Engineer: What is the target, and which sequences do we begin with?

Analyst: It is a TIGR04197 family type VII secretion effector from Bacillaceae, and the sequence may be one domain of it. The binder is an 80-residue minibinder. Structures and outcomes here are all computed, not measured, so experiments could disagree with them.

Engineer: Here are both chains, numbered along each sequence.
Target: MGQFQSNFQTAKQIATQMGNAGDTIQNATNHSIKKATRTTLSVNSKAQEANQQAVNNIHSVAQEFERMDHELHNTFR
Starting design, the first template: HLSRRERLDIKEANLAEQDVNISEFEEAAARLKAEIDDDPDDDDSDDKKKLLKFAISNLKLNKKGSKIAKKWVKDLRKAL

In silico complex, binder last:
Amino acid sequence: MGQFQSNFQTAKQIATQMGNAGDTIQNATNHSIKKATRTTLSVNSKAQEANQQAVNNIHSVAQEFERMDHELHNTFR
Amino acid sequence: HLSRRERLDIKEANLAEQDVNISEFEEAAARLKAEIDDDPDDDDSDDKKKLLKFAISNLKLNKKGSKIAKKWVKDLRKAL
Repeated sequence: MGQFQSNFQTAKQIATQMGNAGDTIQNATNHSIKKATRTTLSVNSKAQEANQQAVNNIHSVAQEFERMDHELHNTFR
Repeated sequence: HLSRRERLDIKEANLAEQDVNISEFEEAAARLKAEIDDDPDDDDSDDKKKLLKFAISNLKLNKKGSKIAKKWVKDLRKAL
């Protein structure tokens, strides 16, 4: 119980931090200017791809903890 | 349809893909750093440095998230 709640809370914190980081990079890329270069656009694109994968994976593993908790309750009934 | 072991195998594959995405993000950040170093008098140099700082911070967060997710999958396999 405590481990499942802690992991779910951690996943929410990481997802929030990834979202904030992605927004910051997007805003810096948009504010950067007079001439979007291939390099600056690539950093933004790769950051968004990496952040989205990280969020999906952390949520997917957190869901597996939740599923395991559900299976344990059904097993004991 | 899938067993718990099969679901964990898929999650590990997705975590390996995440590591590839992290490496590609690192490569993009490295190219930006090289661009800054090659033209320090660029009108956009300060903005590029700020973007690089955010990218480095975001990469650290990605690596932390990958490490945590891998530990959680390891913990879940122990429960099989």

Engineer: What does the site look like?

Analyst: It is a long, mostly helical surface. The target offers greasy patches (F4, F8, I14, M18, I25, V43, V61, F65, M68), charged residues (K46, E64, R67, E71) and a loop with I33, K34 and K35. Two binder helices lie on it. In helix 1, R7 and E24 form salt bridges with the target's E64 and K46, and F25 packs nearby. In helix 2, L51, L61, W72 and L76 cover greasy patches, while N58 hydrogen-bonds to the target's N51.

Engineer: The first mutant carries A28R and L32I in helix 1 and L61Q in helix 2. How does it fare?

Analyst: It is expected to be a weaker binder, so the template stays. Binder A28 packs on the target's V43 and K46; R28 adds hydrogen bonds to S42 but sits close to K46. I32 keeps T39 and V43 and adds T40, while Q61 nearly loses the Q17 and M18 contacts of L61. Placing one positive charge beside another is a likely cost.

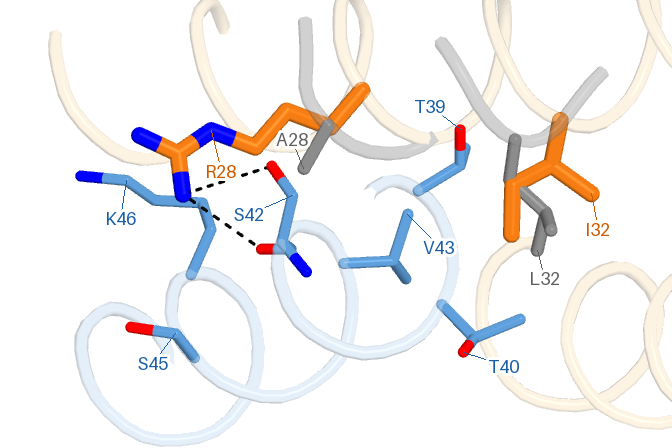
A28R and L32I near target residues T39, T40, S42, V43, S45 and K46, with old side chains gray, new ones orange and the target's blue. In every panel, a dashed line is a polar contact in that particular model; only those that persist from model to model count as bonds in the text.

Engineer: Next, L32I again, now with D47L at the start of helix 2?

Analyst: The model sees no clear change, and the template stays. I32 again adds T40. D47 touches the target's S32 and I33; L47 touches S32, K35 and T40 instead. These modest contact swaps may roughly cancel out.

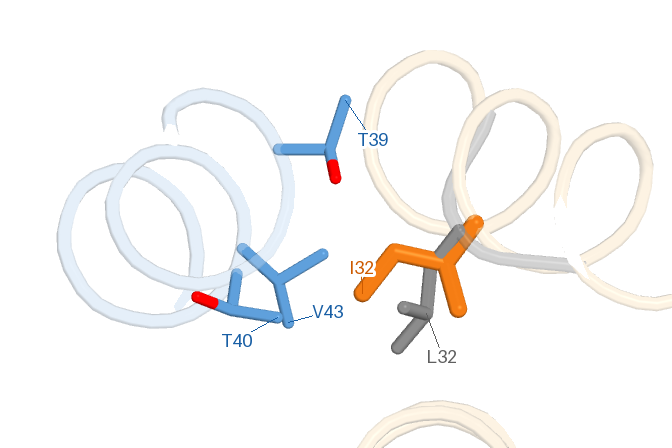
L32I beside target residues T39, T40 and V43.

Engineer: What about L15P in helix 1 with N58Q, L76M and A79S in helix 2?

Analyst: That is a large predicted loss, and the template is kept. P15 hardly meets the target's N57, where L15 packs. Q58 still packs on A21 but loses I25 and the hydrogen bond to N51. M76 stays on F65 and M68, and S79 drops A79's contact with M68. The salt bridges from binder R4 and R7 also vanish. Proline tends to disrupt a helix, which may be part of the reason.

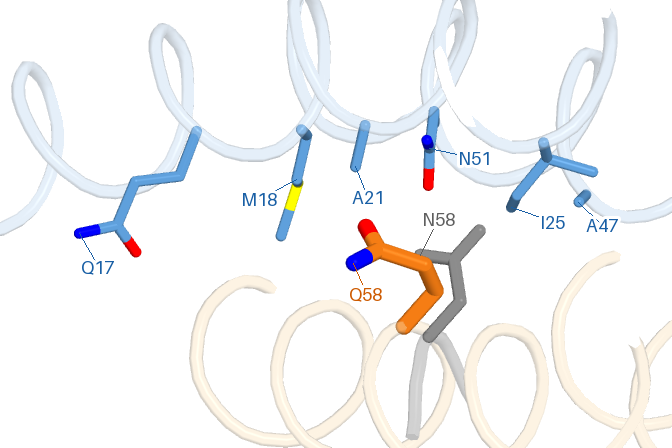
N58Q with target residues Q17, M18, A21, I25, A47 and N51.

Engineer: Now L32Y in helix 1, with A69D and L76M in helix 2?

Analyst: This mutant is expected to be a stronger binder and becomes the template. Y32 adds T40 to the T39 and V43 contacts of L32. D69 packs on the target's I58 and V61, which A69 scarcely reaches. M76 keeps L76's contacts with E64, F65 and M68. Larger side chains at 32 and 69 may help by covering more surface, but the mutations arrive together, so none can claim the gain.

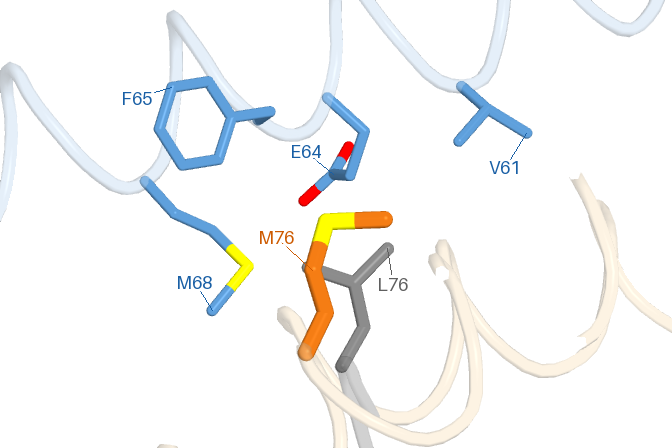
L76M with target residues V61, E64, F65 and M68.

Engineer: On that template, what do R7G, D47M and N62D do?

Analyst: They are expected to hurt badly together, so the template holds. In it, R7 forms salt bridges with the target's E64 and E71, D47 packs on S32, and N62 hydrogen-bonds to N51 while packing on M18 and A50. The model gives the mutant no reliable placement, so its new contacts can't be read. Glycine has no charge to pair with those glutamates, a plausible part of the loss.

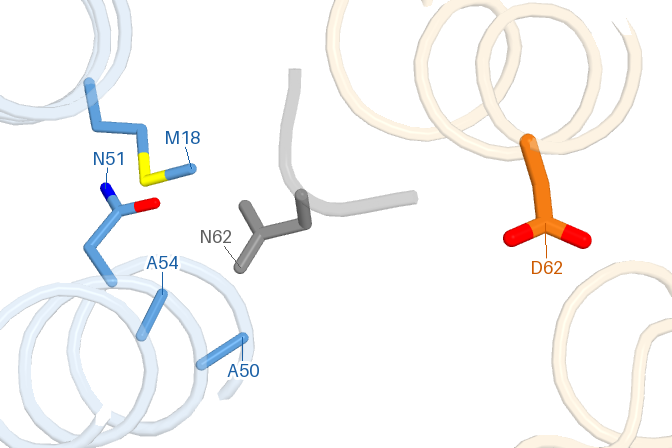
N62D laid onto the earlier design's pose, with target residues M18, A50, N51 and A54.

Engineer: And Q18G in helix 1, with L51P and M76L in helix 2?

Analyst: The mutant is far less likely to bind, by the model, and is dropped. Q18 hydrogen-bonds to the backbone of the target's A50 and packs on Q53 and A54. L51 packs on I25, A28, T29 and I33, and M76 on E64, F65 and M68. No trustworthy pose shows what replaces these contacts. A proline within helix 2 is a likely source of trouble.

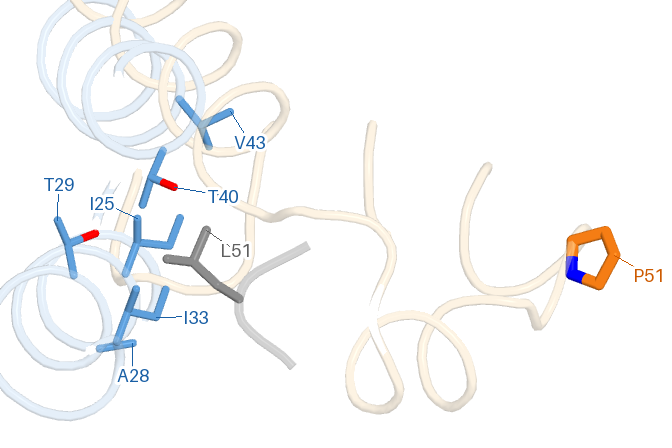
L51P laid onto the earlier design's pose, with target residues I25, A28, T29, I33, T40 and V43.

Engineer: Only two mutations now: F25W in helix 1 and F54L in helix 2.

Analyst: Even so, a large loss is predicted, and the template remains. F25 packs on the target's K46, A47 and A50; W25 keeps A47 but trades the others for I25 and N51. L54 holds the same T24 and I25 contacts as F54. Binder Q18 also loses its hydrogen bond to A50. The bulkier tryptophan may fit poorly here, though the pair isn't separated.

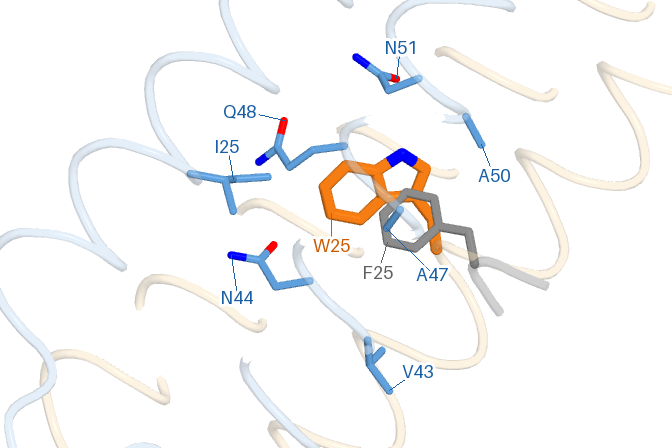
F25W with target residues I25, V43, N44, A47, Q48, A50 and N51.

Engineer: How about A28Q in helix 1 with D44N, L61H and W72Y in helix 2?

Analyst: It is expected to be a much weaker binder, leaving the template in place. There, A28 packs on the target's V43 and K46, D44 hydrogen-bonds to the backbone of K34 and K35, L61 packs on I14, Q17 and M18, and W72 spans F4, N7, F8, A11 and V61. The replacements have no dependable pose. Polar histidine probably suits the greasy I14 and M18 less well than leucine.

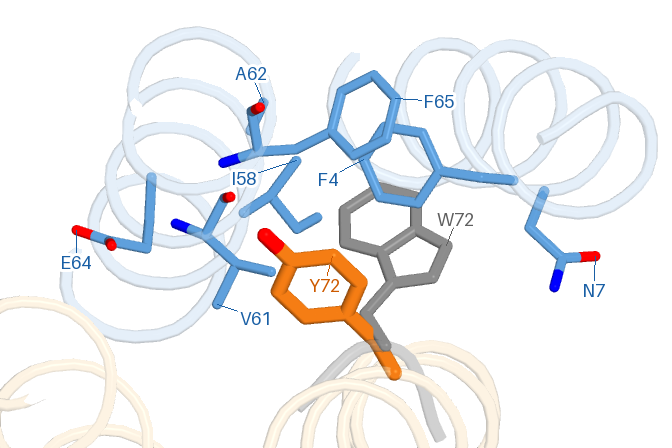
W72Y laid onto the earlier design's pose, with target residues F4, N7, I58, V61, A62, E64 and F65.

Engineer: Then R7H, D44P and L51A?

Analyst: Another large predicted loss; the template doesn't change. The mutations affect R7's salt bridges to E64 and E71, D44's contacts with the I33–K35 loop, and L51's packing on I25, A28, T29 and I33. The model can't place the mutant with confidence. Proline's side chain cannot make the hydrogen bonds D44 makes, which may contribute.

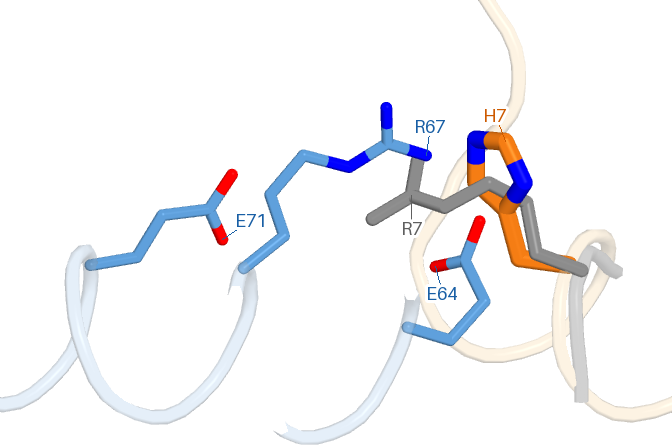
R7H with target residues E64, R67 and E71.

Engineer: What happens with F25L, D44E, N58V and W72M?

Analyst: The mutant is expected to be a weaker binder, so it isn't carried forward. L25 keeps the target's K46 and A47 but loses A50. E44 preserves D44's hydrogen bonds to the loop backbone. M72 gives up F4 and A11 and gains F65. V58 still touches I25 and N51, but its nonpolar side chain cannot keep N58's hydrogen bond to N51, a likely cost.

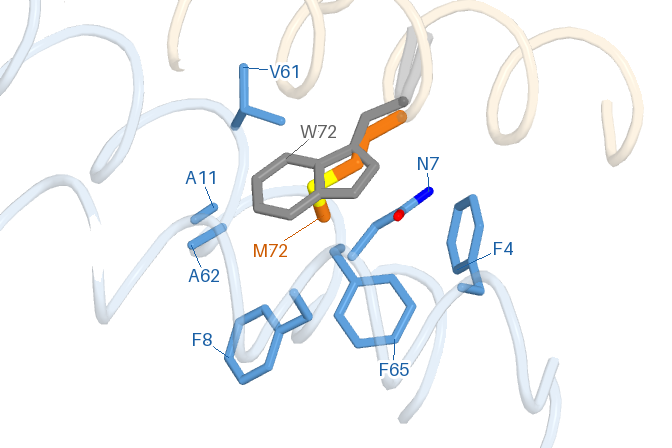
W72M with target residues F4, N7, F8, A11, V61, A62 and F65.

Engineer: And Q18L, E24Y and N58H?

Analyst: Together they are expected to hurt severely, and the template stands. Q18 hydrogen-bonds to A50's backbone, E24 forms a salt bridge with the target's K46, and N58 hydrogen-bonds to N51. No new contacts can be read with confidence. Tyrosine lacks the negative charge that pairs with K46, which may explain some of the loss.

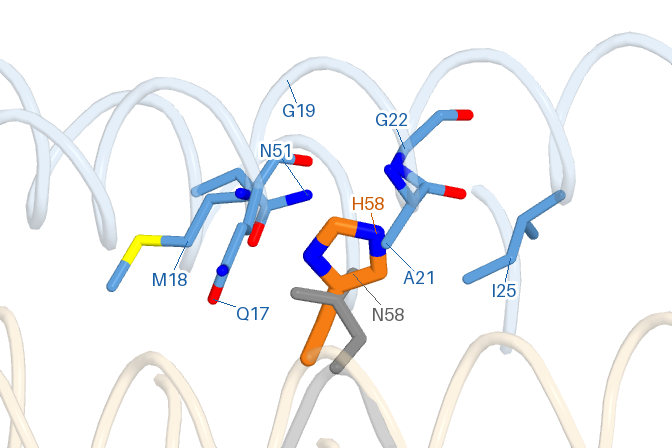
N58H laid onto the earlier design's pose, with target residues Q17, M18, G19, A21, G22, I25 and N51.

Engineer: Q18N, N62M and G65A come next.

Analyst: By the model, this mutant is much less likely to bind, and it is set aside. Q18 and N62 both hydrogen-bond to the target in the template, at A50 and N51, while G65 only grazes I14 and M18. The mutant's pose is too uncertain to interpret. Methionine cannot replace N62's hydrogen bond, one possible cost among three mutations.

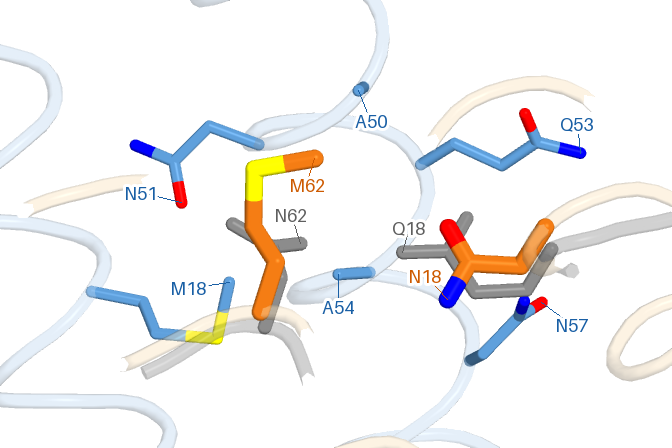
N62M and Q18N with target residues M18, A50, N51, Q53, A54 and N57.

Engineer: M76F in helix 2, with L80Q at the chain's end?

Analyst: A predicted gain, and this mutant is the new template. F76 keeps M76's contacts with the target's E64, F65 and M68 and adds F4 and V61. L80 only brushes M68, and Q80 has no lasting contact. Binder K11 also gains a salt bridge with E64. A broad aromatic ring suits this greasy patch, a likely reason, though L80Q isn't tested apart.

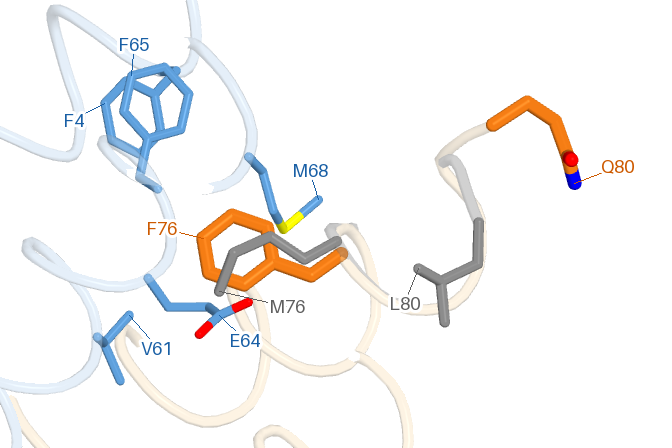
M76F and L80Q with target residues F4, V61, E64, F65 and M68.

Engineer: Now R31K and Y32L in helix 1, plus F54L and W72N in helix 2?

Analyst: It is expected to be a stronger binder and takes over as the template. K31, like R31, only skims the target's T39. L32 keeps T39 and V43 but drops T40, and L54 matches F54's contacts with T24 and I25. N72 retains F8 and V61 while losing F4, N7, A11 and A62. The contacts don't explain the gain, and no single mutation can be credited.

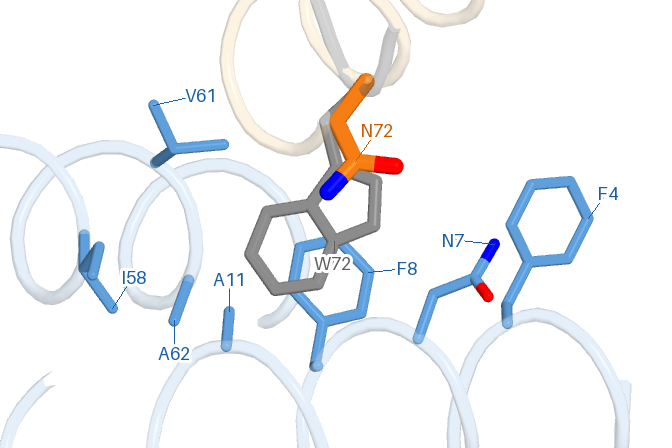
W72N with target residues F4, N7, F8, A11, I58, V61 and A62.

Engineer: With K31Q, D47N, L51K and L61V on top?

Analyst: A severe loss is predicted, so these mutations go no further. In the template, K31 is peripheral and D47 packs on S32, while L51 packs on the target's I25, T40 and V43 and L61 on I14, Q17 and M18. The mutant's own contacts can't be trusted. Putting lysine's charge where L51 meets I25 and V43 is a likely problem.

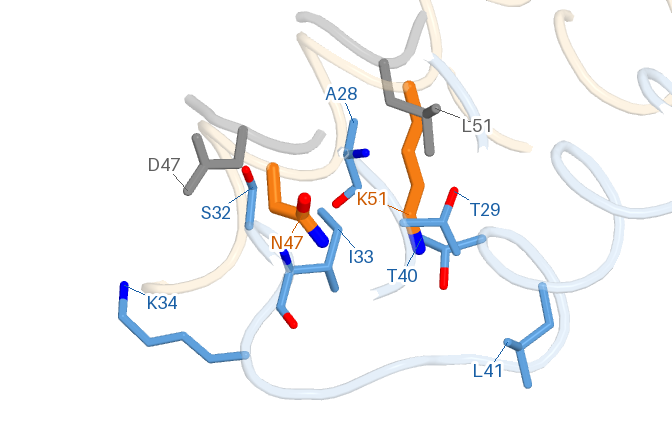
L51K and D47N laid onto the earlier design's pose, with target residues A28, T29, S32, I33, K34, T40 and L41.

Engineer: K31R, D43G and L61A?

Analyst: The model expects a weaker binder, and the template stays. R31 touches T39 as lightly as K31 does, and G43 loses only D43's faint contact with K34. A61 still packs on the target's M18 but no longer on I14 or Q17. The smaller side chain probably leaves that patch less covered.

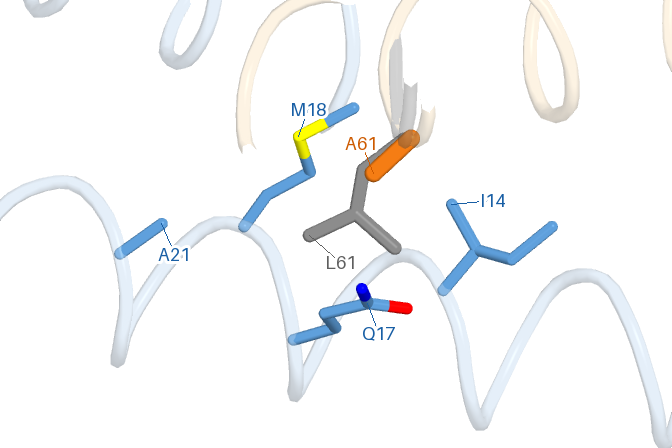
L61A with target residues I14, Q17, M18 and A21.

Engineer: What about N14D and E17R in helix 1, with L61F and N72Y in helix 2?

Analyst: This combination is expected to hurt, and the template survives. D14 keeps N14's backbone hydrogen bond to the target's N57, and R17 still packs on Q53. F61 loses I14. Y72 actually gains F4 and N7, plus hydrogen bonds to the backbone there, while binder F76 loses F8. The contacts don't settle why the mutant falls behind.

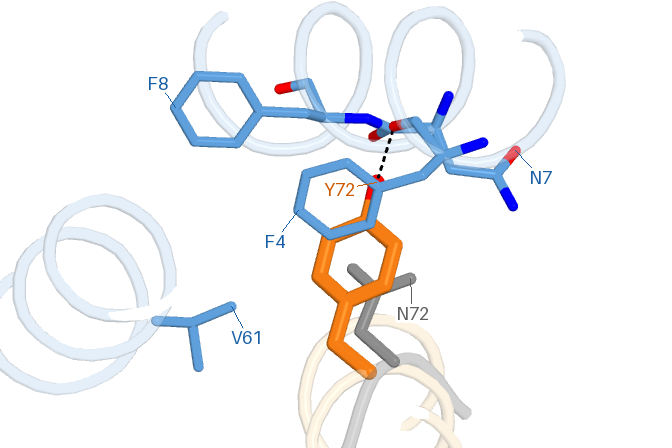
N72Y with target residues F4, N7, F8 and V61.

Engineer: N62L with F76L?

Analyst: The prediction is essentially level, so the template is retained. L62 loses N62's hydrogen bond to the target's N51 but packs on M18, A50 and N51. L76 gives up V61 and keeps F8, E64, F65 and M68. Added greasy packing at 62 may offset the lost hydrogen bond.

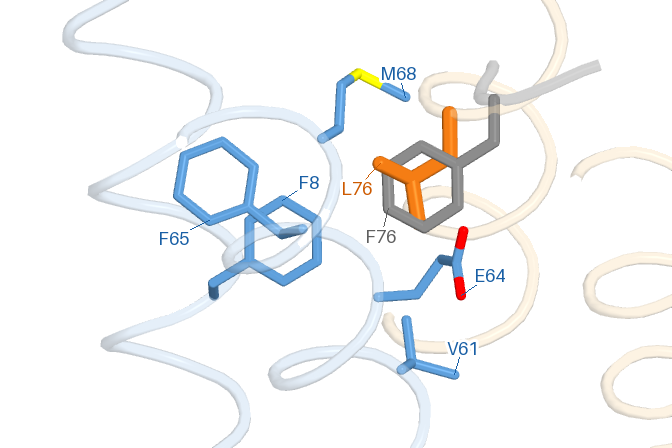
F76L, from the mutant with N62L, beside target residues F8, V61, E64, F65 and M68.

Engineer: And F76L again, with K11Y and L51V?

Analyst: Here the predicted loss is large, and the template is unchanged. Y11 still packs on the target's S60, V61 and E64 and hydrogen-bonds to E64, but cannot form K11's salt bridge. V51 keeps V43 and loses I25 and T40. L76 has the same contacts as in the previous mutant, which came out level, so suspicion falls more on the other two. Losing K11's charge is one likely cost.

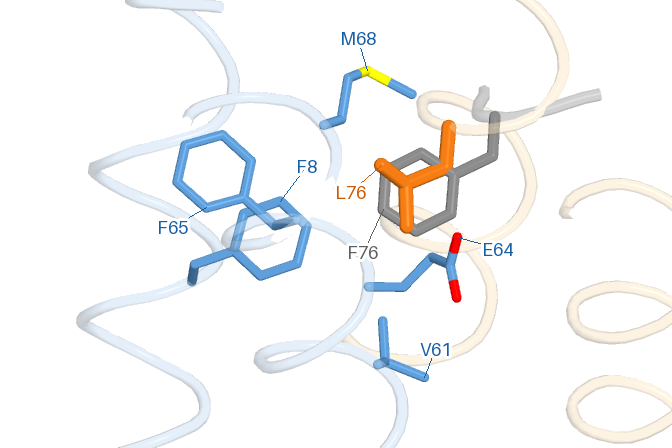
F76L, from the mutant with K11Y and L51V, beside target residues F8, V61, E64, F65 and M68.

Engineer: So which design stands at the end?

Analyst: The template built from A69D, L76F, L80Q, R31K, F54L and W72N, with L32 back in place. It is predicted to bind far better than the starting design.
Final design: HLSRRERLDIKEANLAEQDVNISEFEEAAAKLKAEIDDDPDDDDSDDKKKLLKLAISNLKLNKKGSKIDKKNVKDFRKAQ

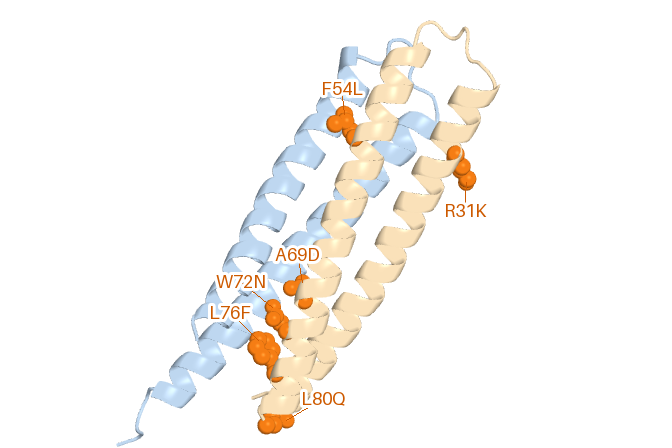
The whole final complex, with the target pale blue, the binder pale orange and side chains that differ from the start as orange spheres.

Engineer: What does this target want from a binder?

Analyst: The predictions favor charges that match along helix 1: positive R7 and K11 near the target's E64, and negative E24 against K46. Position 28 is best kept small, since both larger polar replacements sit in losing mutants. F25 looks well sized for K46, A47 and A50.

In helix 2, they favor leucine at 51 and 61. Every replacement tried there belongs to a losing mutant, though never alone. Position 76 wants a greasy side chain: phenylalanine arrives with a gain, and leucine can come out level. Position 32 accepts leucine, isoleucine or tyrosine.

Polar partners matter too. Q18 and N58 are worth keeping for their hydrogen bonds, and an acid at 44 suits the K34–K35 loop. N62 is less strict, since leucine there comes out level alongside F76L. D69 arrives with a gain and, in the final design, hydrogen-bonds to I58's backbone. N72 also arrives with a gain, but the contacts don't say why.

What to avoid, by these predictions, is proline at 15, 44 or 51, a positive charge near K46, and polar or shrunken side chains at 51 and 61. Most of these mutations were tested in groups, so each lesson is a lead to test singly.